# Fitting a nanobody to a DUF5069 protein

A phenylalanine sits on one helix of a bacterial DUF5069 domain-containing protein, an oily ring surrounded by arginines, a lysine and a glutamate. That protein was the target here, and the binder was a nanobody.

Target sequence: MVGLRGPREEVAGLVYFGRMVDKVRLERAGKLPEEYRANLGQAFDRACCEFLGVDYEKLRGRVGEGGTDEEILQWCEGEGRRRDAGERKIWSEYLSKRGWRDEMADRLIFRKKEAGWEGRGEIQTFFDYIDADEGRSW

Starting nanobody: EVQLVESGGGLVQPGGSLTLSCAASGFTFSDYDMAWYRQAPGKKRELVAYIYISGSTEYMKSVKGRFTISRDNAKNSVYLQMNSLRAEDTAVYYCAADLKWSPYLYWGQGTLVTVSS

Computed backbone of the complex, before any changes:
């Protein structure tokens, strides 16, 4: 989908953030597919906002004012908790592996079954699942 | 605020039946897959039954054919019909709500099921 980055793409060493911002931009432009609307501010969006210490609705408002991803992240640092490069790396590596040998692994199995992907052993995390669902290589 | 409230637990004899209910509020129920989990003393919480927004279902192997999960979107409720109960089914049963692409679940407080003669 044009304008929606995969969950692994980074902004200042932070995975997912760019994708979260893209979803807000697409929603505001009326171009976000319906199936994505329930996840706005939930799921990985919620995890990202909790890490940054920001309120999702305030973030939505800030994205609506425009600017670059880096400007929006700088705003998050002012509103919430500044995360250094080490913290961003640790969180990013953790988030990228959700679904692999953790408490969410059984849910990933069912998501793969729903999609007809029981035989796709390369899908080992929720990030893999999202990329596969959206037709990206990883 | 998301709330999931389980009910219907209790003491039942082996071979008996019990229906668990879960009333949901604070979210658009029809957008969420729903599940029942259980946790026996000293064991990890395990997925028992899963129902998709489409109505399709999945079950753990040991309960397939004995348990039935169902949902009623008009009542914001999910149910677990448990038949042919066995001692190993004794556990606290938890309702859970699951959103596609989410790394998190919402949980109820649980309802105890004891299968004993």
């Amino acid at each position: 989908m044009v304008g929606l980055r995969g969950p692994r793409e980074e902004v200042a060493g932070l995975v997912y953030f760019g994708r979260m911002v893209d979803k807000v931009r697409l929603e505001r432009a009326g171009k976000l597919p319906e199936e994505y609307r329930a996840n706005l501010g939930q799921a990985f969006d919620r995890a990202c906002c909790e890490f940054l210490g920001v309120d999702y609705e305030k973030l939505r408002g800030r994205v609506g004012e425009g600017g670059t991803d880096e400007e929006i992240l700088q705003w998050c640092e002012g509103e919430g908790r500044r995360r250094d490069a080490g913290e961003r790396k640790i969180w990013s590596e953790y988030l990228s592996k959700r679904g692999w040998r953790d408490e969410m692994a059984d849910r990933l199995i069912f998501r793969k079954k729903e999609a007809g992907w029981e035989g796709r052993g390369e899908i080992q995390t929720f990030f893999d699942y999202i990329d596969a669902d959206e037709g990206r290589s990883w | 605020e998301v709330q999931l409230v389980e009910s219907g637990g209790g003491l039942v004899q082996p071979g008996g039946s019990l229906t668990l209910s879960c009333a949901a509020s604070g979210f658009t129920f029809s957008d969420y897959d729903m599940a029942w989990y259980r946790q026996a003393p000293g064991k990890k919480r395990e997925l028992v039954a899963y129902i998709y927004i489409s109505g399709s279902t999945e079950y753990m192997k040991s309960v397939k054919g004995r348990f039935t999960i169902s949902r009623d979107n008009a009542k914001n409720s999910v149910y677990l019909q448990m038949n042919s109960l066995r001692a190993e089914d004794t556990a606290v049963y938890y309702c859970a709500a699951d959103l596609k692409w989410s790394p998190y679940l919402y949980w109820g407080q649980g309802t105890l099921v004891t299968v004993s003669s």

Each step made one or more swaps in the parent, the best design up to that point. All structures and outcomes came from computational predictions, with nothing measured in the lab. Residues are numbered sequentially along each chain, without an antibody numbering scheme.

## The CDR3 loop

The first step was Tyr104→Gly in CDR3, the binder's third variable loop, where the tyrosine had rested against target Ala47. The variant was predicted to bind worse. It had no reliable pose to inspect, but glycine probably both removed a useful side chain and loosened the loop.

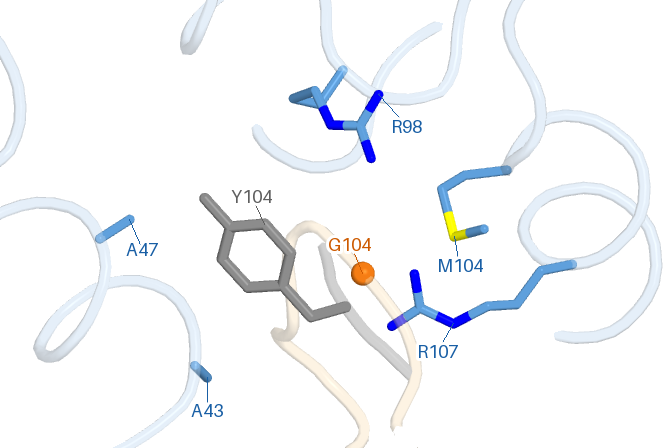
Tyr104→Gly, with the old side chain in gray, the new residue in orange, and target residues including Ala43 and Ala47 in blue. The close-ups each come from a single predicted structure, whose polar contacts are dashed; the description keeps to bonds found in a majority of the models.

Leu99→Trp replaced a leucine lying against target Ala38, Asn39 and Gln42. This swap was expected to lower affinity sharply. No dependable arrangement emerged, and the likeliest explanation is that tryptophan was too bulky for the space.

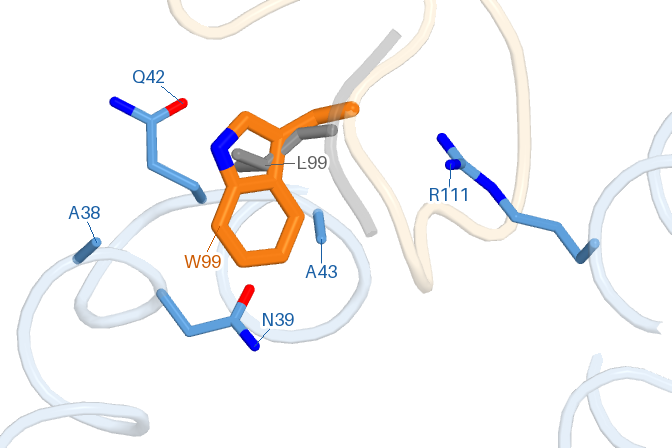
Leu99→Trp beside target Ala38, Asn39 and Gln42.

Lys100→Leu changed a residue that touched target Arg111 and Tyr129 and hydrogen-bonded to Asn39 through its backbone. Predicted affinity was compromised, and the new contacts could not be placed. Leucine retains the backbone groups, so the loss may reflect its shorter reach, branched shape or lack of charge.

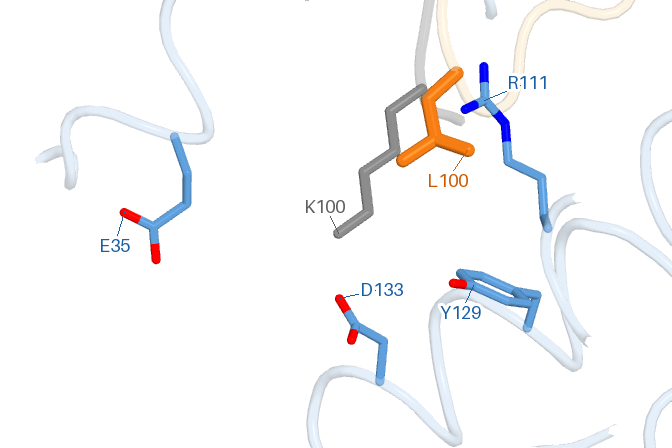
Lys100→Leu with target Arg111, Tyr129 and Asp133.

Pro103→Leu altered a residue nestled against target Ala43 and Phe44, its backbone hydrogen-bonded to Arg98. On this prediction, the swap would make binding weaker. The pose was uncertain, though a larger, branched side chain may have fitted this turn poorly. The starting design remained the parent.

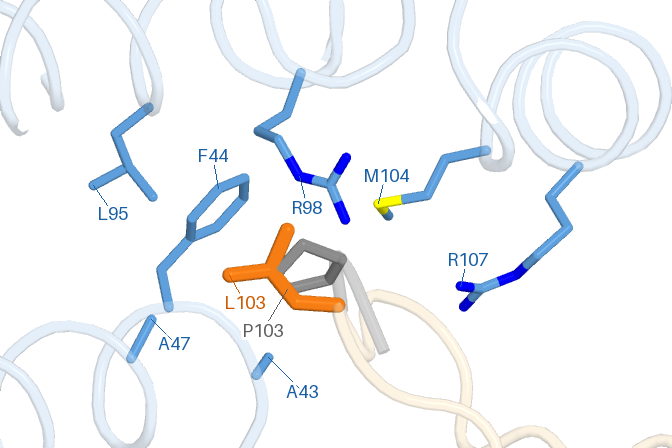
Pro103→Leu among target Ala43, Phe44, Arg98 and Met104.

## CDR2 and the target's Phe110 helix

Tyr50→Phe removed the hydroxyl from a residue that leaned on target Phe110 and hydrogen-bonded to Arg111. All told, the variant was predicted to bind more strongly, and it became the parent. The new ring touched target Arg107, Phe110 and Arg111. Elsewhere, binder Trp101 gained a hydrogen bond to target Asp133, while binder Pro103 lost its bond to target Arg98. Broader packing may have outweighed the lost bonds in this setting.

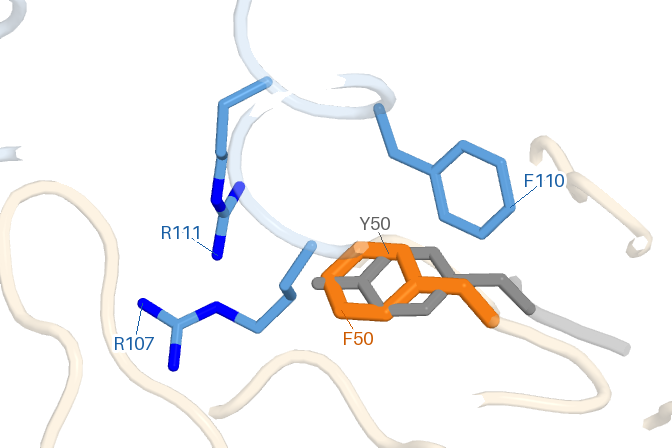
Tyr50→Phe facing target Arg107, Phe110 and Arg111.

Ile53→Arg changed a residue with no consistent target contact. The variant was modelled as binding about as well, and the swap was not kept. The arginine landed near target Arg111, positive beside positive, while other contacts came and went. It apparently found no useful partner in this parent.

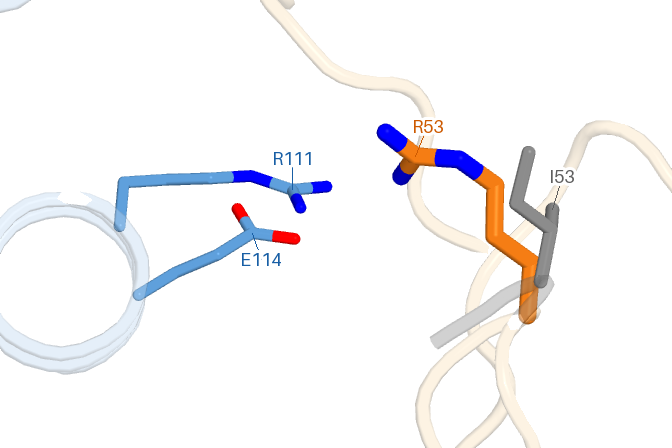
Ile53→Arg near target Arg111 and Glu114.

Tyr52→Arg replaced a tyrosine that lay against target Glu114 and hydrogen-bonded to the backbone of Phe110. The swap was expected to lower affinity and was dropped. Arginine kept both contacts and added a salt bridge to target Glu114, so the contacts do not explain the result. Pinning down a flexible side chain may have cost more than the bridge returned.

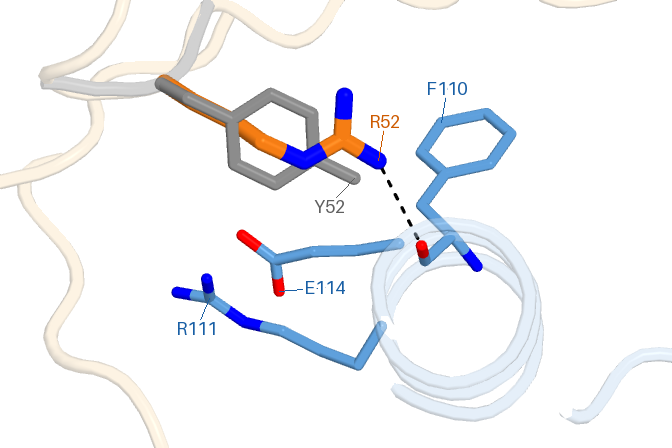
Tyr52→Arg alongside target Phe110, Arg111 and Glu114.

## The binder's acidic residues and CDR1

The next step combined Asp31→Thr, Glu58→Asp, Asp98→Ser and Tyr104→Ser. In the parent, Asp31 grazed target Ala38, while Glu58 touched target Phe110 and formed a salt bridge with Lys113. Binder Asp98 paired with target Arg107 and Arg111, and binder Tyr104 lay against target Ala43, Phe44, Ala47 and Leu95.

Computed affinity was severely compromised, so the parent stayed. Binder Thr31 and Asp58 kept their predecessors' contacts, but Ser98 traded the salt bridges for a hydrogen bond to target Arg107, and binder Ser104 reached only target Ala43. Lost charge pairing and lost packing are both plausible causes, though neither was isolated.

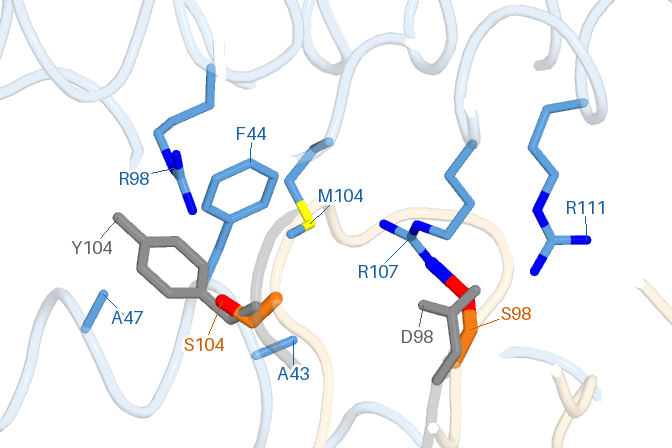
Tyr104→Ser and Asp98→Ser with target Ala43, Ala47, Arg107 and Arg111.

Tyr32→Gln changed a CDR1 residue that only brushed target Ala38 and Gln42. On this prediction, binding would be much weaker, with no trustworthy pose. Such light contacts hardly account for the loss, which suggests that the ring supported the binder's own loops.

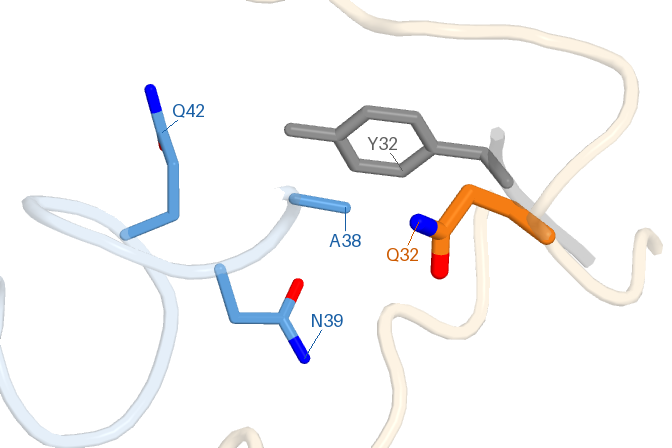
Tyr32→Gln near target Ala38, Asn39 and Gln42.

Tyr32→Pro replaced the same lightly touching ring with a residue that restricts the backbone. All told, this variant was predicted to bind far more weakly, again without a settled pose. That two such different replacements fared alike fits a structural role for the tyrosine, which was retained.

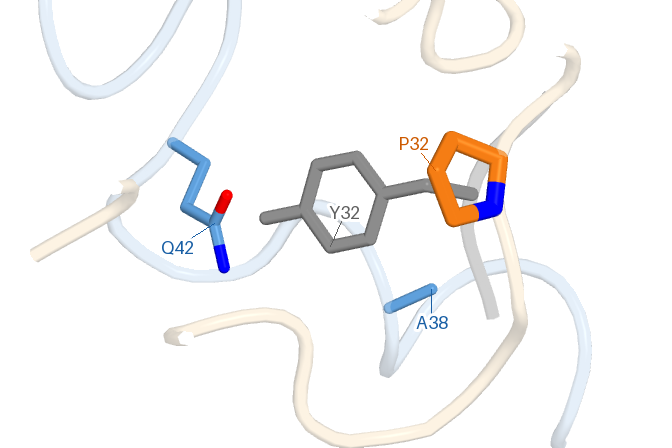
Tyr32→Pro near target Ala38 and Gln42.

## Around the target's Glu114 and Arg46

Asp33→Tyr, Ile53→Arg, Trp101→Tyr and Pro103→Asn came together. Binder Asp33 had formed a salt bridge with target Arg111, while binder Ile53 had no steady partner. The tryptophan had touched target Glu35, Tyr36, Tyr129 and Ile130 and hydrogen-bonded to Asp133. The proline had sat against target Phe44, Arg98, Met104 and Phe126.

The variant was predicted to bind better, and all four swaps were carried forward. Binder Tyr33 lay against target Arg111 and hydrogen-bonded to Glu114, which now also formed a salt bridge with binder Arg53. Binder Tyr101 kept most of the tryptophan's contacts, and Asn103 added a hydrogen bond to the backbone of target Phe44. No single swap can take the credit, but removing the binder's negative charge at position 33 may have made target Glu114 easier to engage.

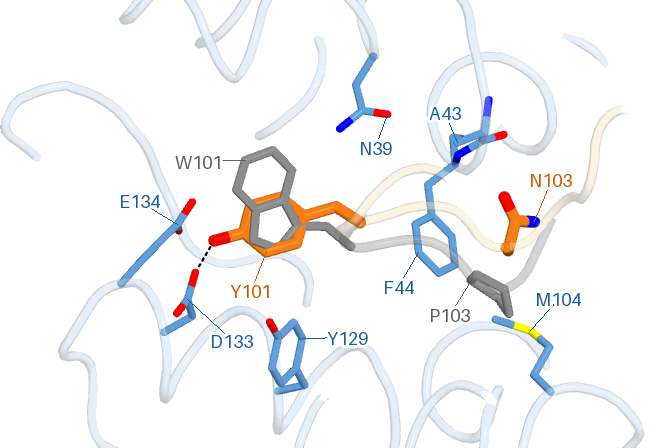
Trp101→Tyr and Pro103→Asn with target Ala43, Phe44, Tyr129 and Asp133.

Tyr104→Glu replaced a residue that now touched target Ala43, Arg46 and Ala47, with hydrogen bonds to Glu50 and, through its backbone, Arg107. The swap was expected to raise affinity and joined the parent. Glutamate exchanged those contacts for a salt bridge with target Arg46, and binder Tyr37 and Tyr101 gained hydrogen bonds to target Arg107 and Asn39, respectively. The position evidently did not need a ring, provided the replacement offered something useful, as glycine had not.

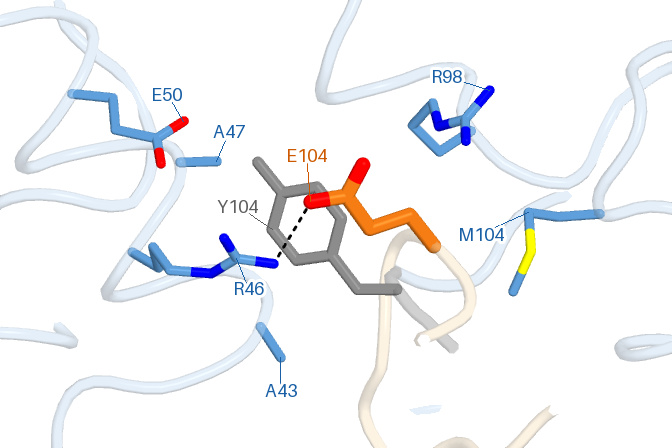
Tyr104→Glu beside target Ala43, Arg46, Ala47 and Glu50.

Tyr33→Asp, Phe50→Tyr, Asn103→Pro and Glu104→Tyr together restored four starting residues. On the target, the outgoing tyrosine had engaged Arg111 and Glu114, the phenylalanine Arg107 and Phe110, the asparagine Ala43, Phe44 and Arg98, and the glutamate Arg46.

Predicted affinity fell, and the parent was kept. Binder Asp33 regained its bridge to target Arg111 but sat close to the like-charged Glu114. The bridge to target Arg46 and the hydrogen bonds to the backbones of target Phe44 and Phe110 disappeared. Any of these changes could have contributed.

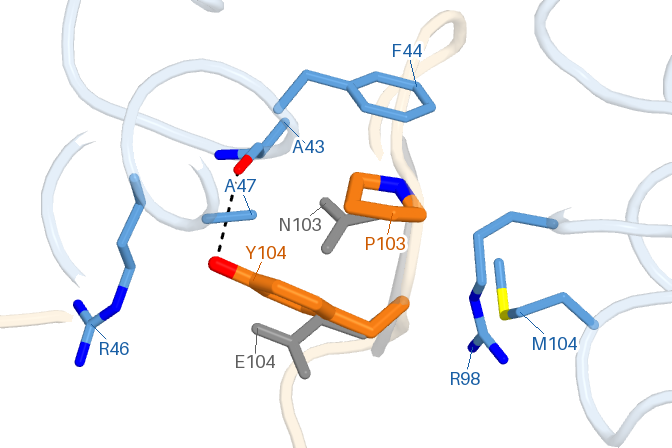
Asn103→Pro and Glu104→Tyr with target Ala43, Phe44, Arg46 and Arg98.

Arg53→Asn changed the residue that formed a salt bridge with target Glu114. On this prediction, the swap would make binding much weaker, so arginine stayed. The shorter, neutral asparagine scarcely reached the glutamate. Arginine had made little difference when first tried, which suggests that its value depended on surroundings that let the bridge form.

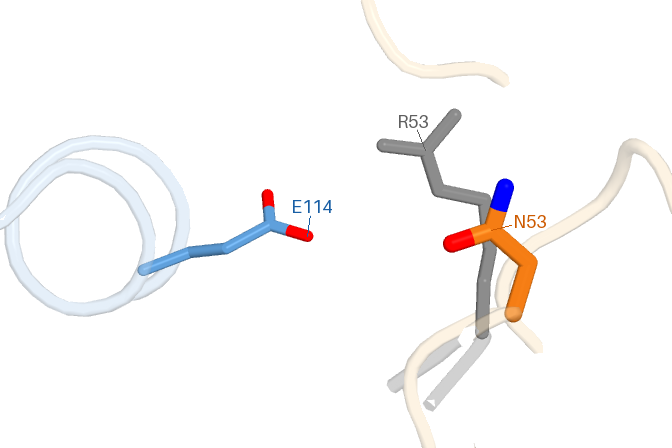
Arg53→Asn opposite target Glu114.

## Around the target's Arg107 and Arg111

Phe50→Tyr, now on its own, returned the hydroxyl to a ring resting on target Arg107 and Phe110. All told, the variant was predicted to bind about the same, and the parent kept phenylalanine. Tyrosine still touched target Phe110 and recovered the hydrogen bond to Arg111. Phenylalanine's earlier advantage thus seemed to depend on context, and this swap alone was unlikely to explain the loss from restoring four residues.

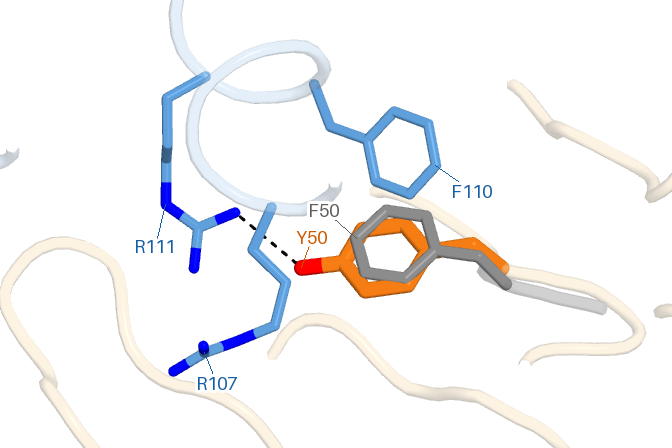
Phe50→Tyr facing target Arg107, Phe110 and Arg111.

Another step combined Glu58→Gln, Asp98→Glu, Leu99→His and Ser102→Trp. On the target, the glutamate had engaged Phe110 and Lys113, the aspartate Arg107 and Arg111, and the leucine Ala38, Asn39 and Arg111. The serine had only skimmed target Ala43, Phe44, Met104 and Phe126.

The variant was predicted to bind far worse and was set aside. With no reliable pose, the cause remained open. Tryptophan may have crowded a small space, or the other swaps may have disturbed packing and charge pairing.

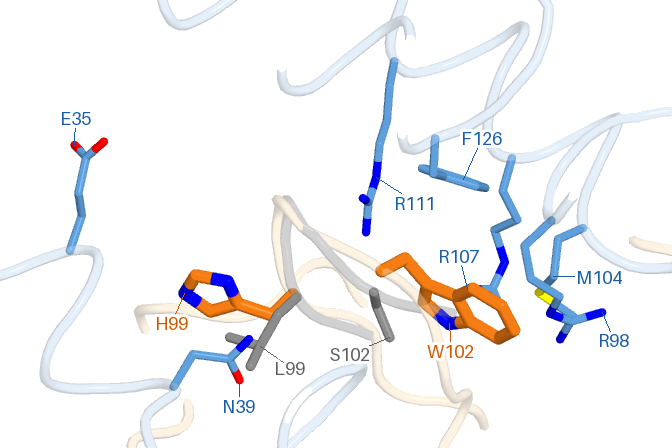
Ser102→Trp and Leu99→His among target Asn39, Met104, Arg107, Arg111 and Phe126.

## What this target wants from a binder

The best design carried Asp33→Tyr, Tyr50→Phe, Ile53→Arg, Trp101→Tyr, Pro103→Asn and Tyr104→Glu. It was predicted to bind far better than the starting nanobody, with a confidently modelled interface.

Final nanobody: EVQLVESGGGLVQPGGSLTLSCAASGFTFSDYYMAWYRQAPGKKRELVAFIYRSGSTEYMKSVKGRFTISRDNAKNSVYLQMNSLRAEDTAVYYCAADLKYSNELYWGQGTLVTVSS

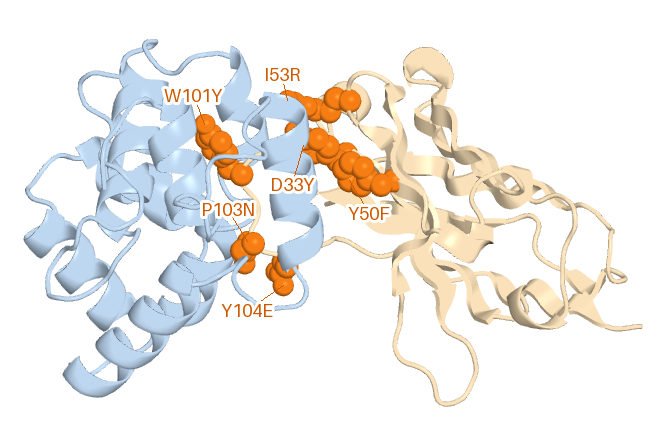
The final complex, with the target in pale blue, the binder in pale orange, and side chains that differ from the start as orange spheres.

The predictions favored matched charges across the site: binder Arg53 with target Glu114, binder Glu104 with target Arg46, binder Asp98 with target Arg107 and Arg111, and binder Glu58 with target Lys113. Single swaps supported the first two pairings, while the others were changed only in groups.

Along the target's Phe110 helix, they favored aromatic rings at binder positions 33, 50 and 52, with either phenylalanine or tyrosine serving at 50 in the final setting. In CDR3, the preferred design kept a moderately sized Leu99, a long, charged Lys100 and a small Ser102. Its Tyr101 and Asn103 combined packing with hydrogen bonds, although neither was tested alone.

The predictions argued against tryptophan at binder position 99, leucine at 100 or 103, glycine at 104 and, less certainly, bulk at 102 or an acid at 33. They also favored leaving binder Tyr32 and Tyr52 in place. The first seemed to matter despite hardly meeting the target, and an added salt bridge did not make up for losing the second.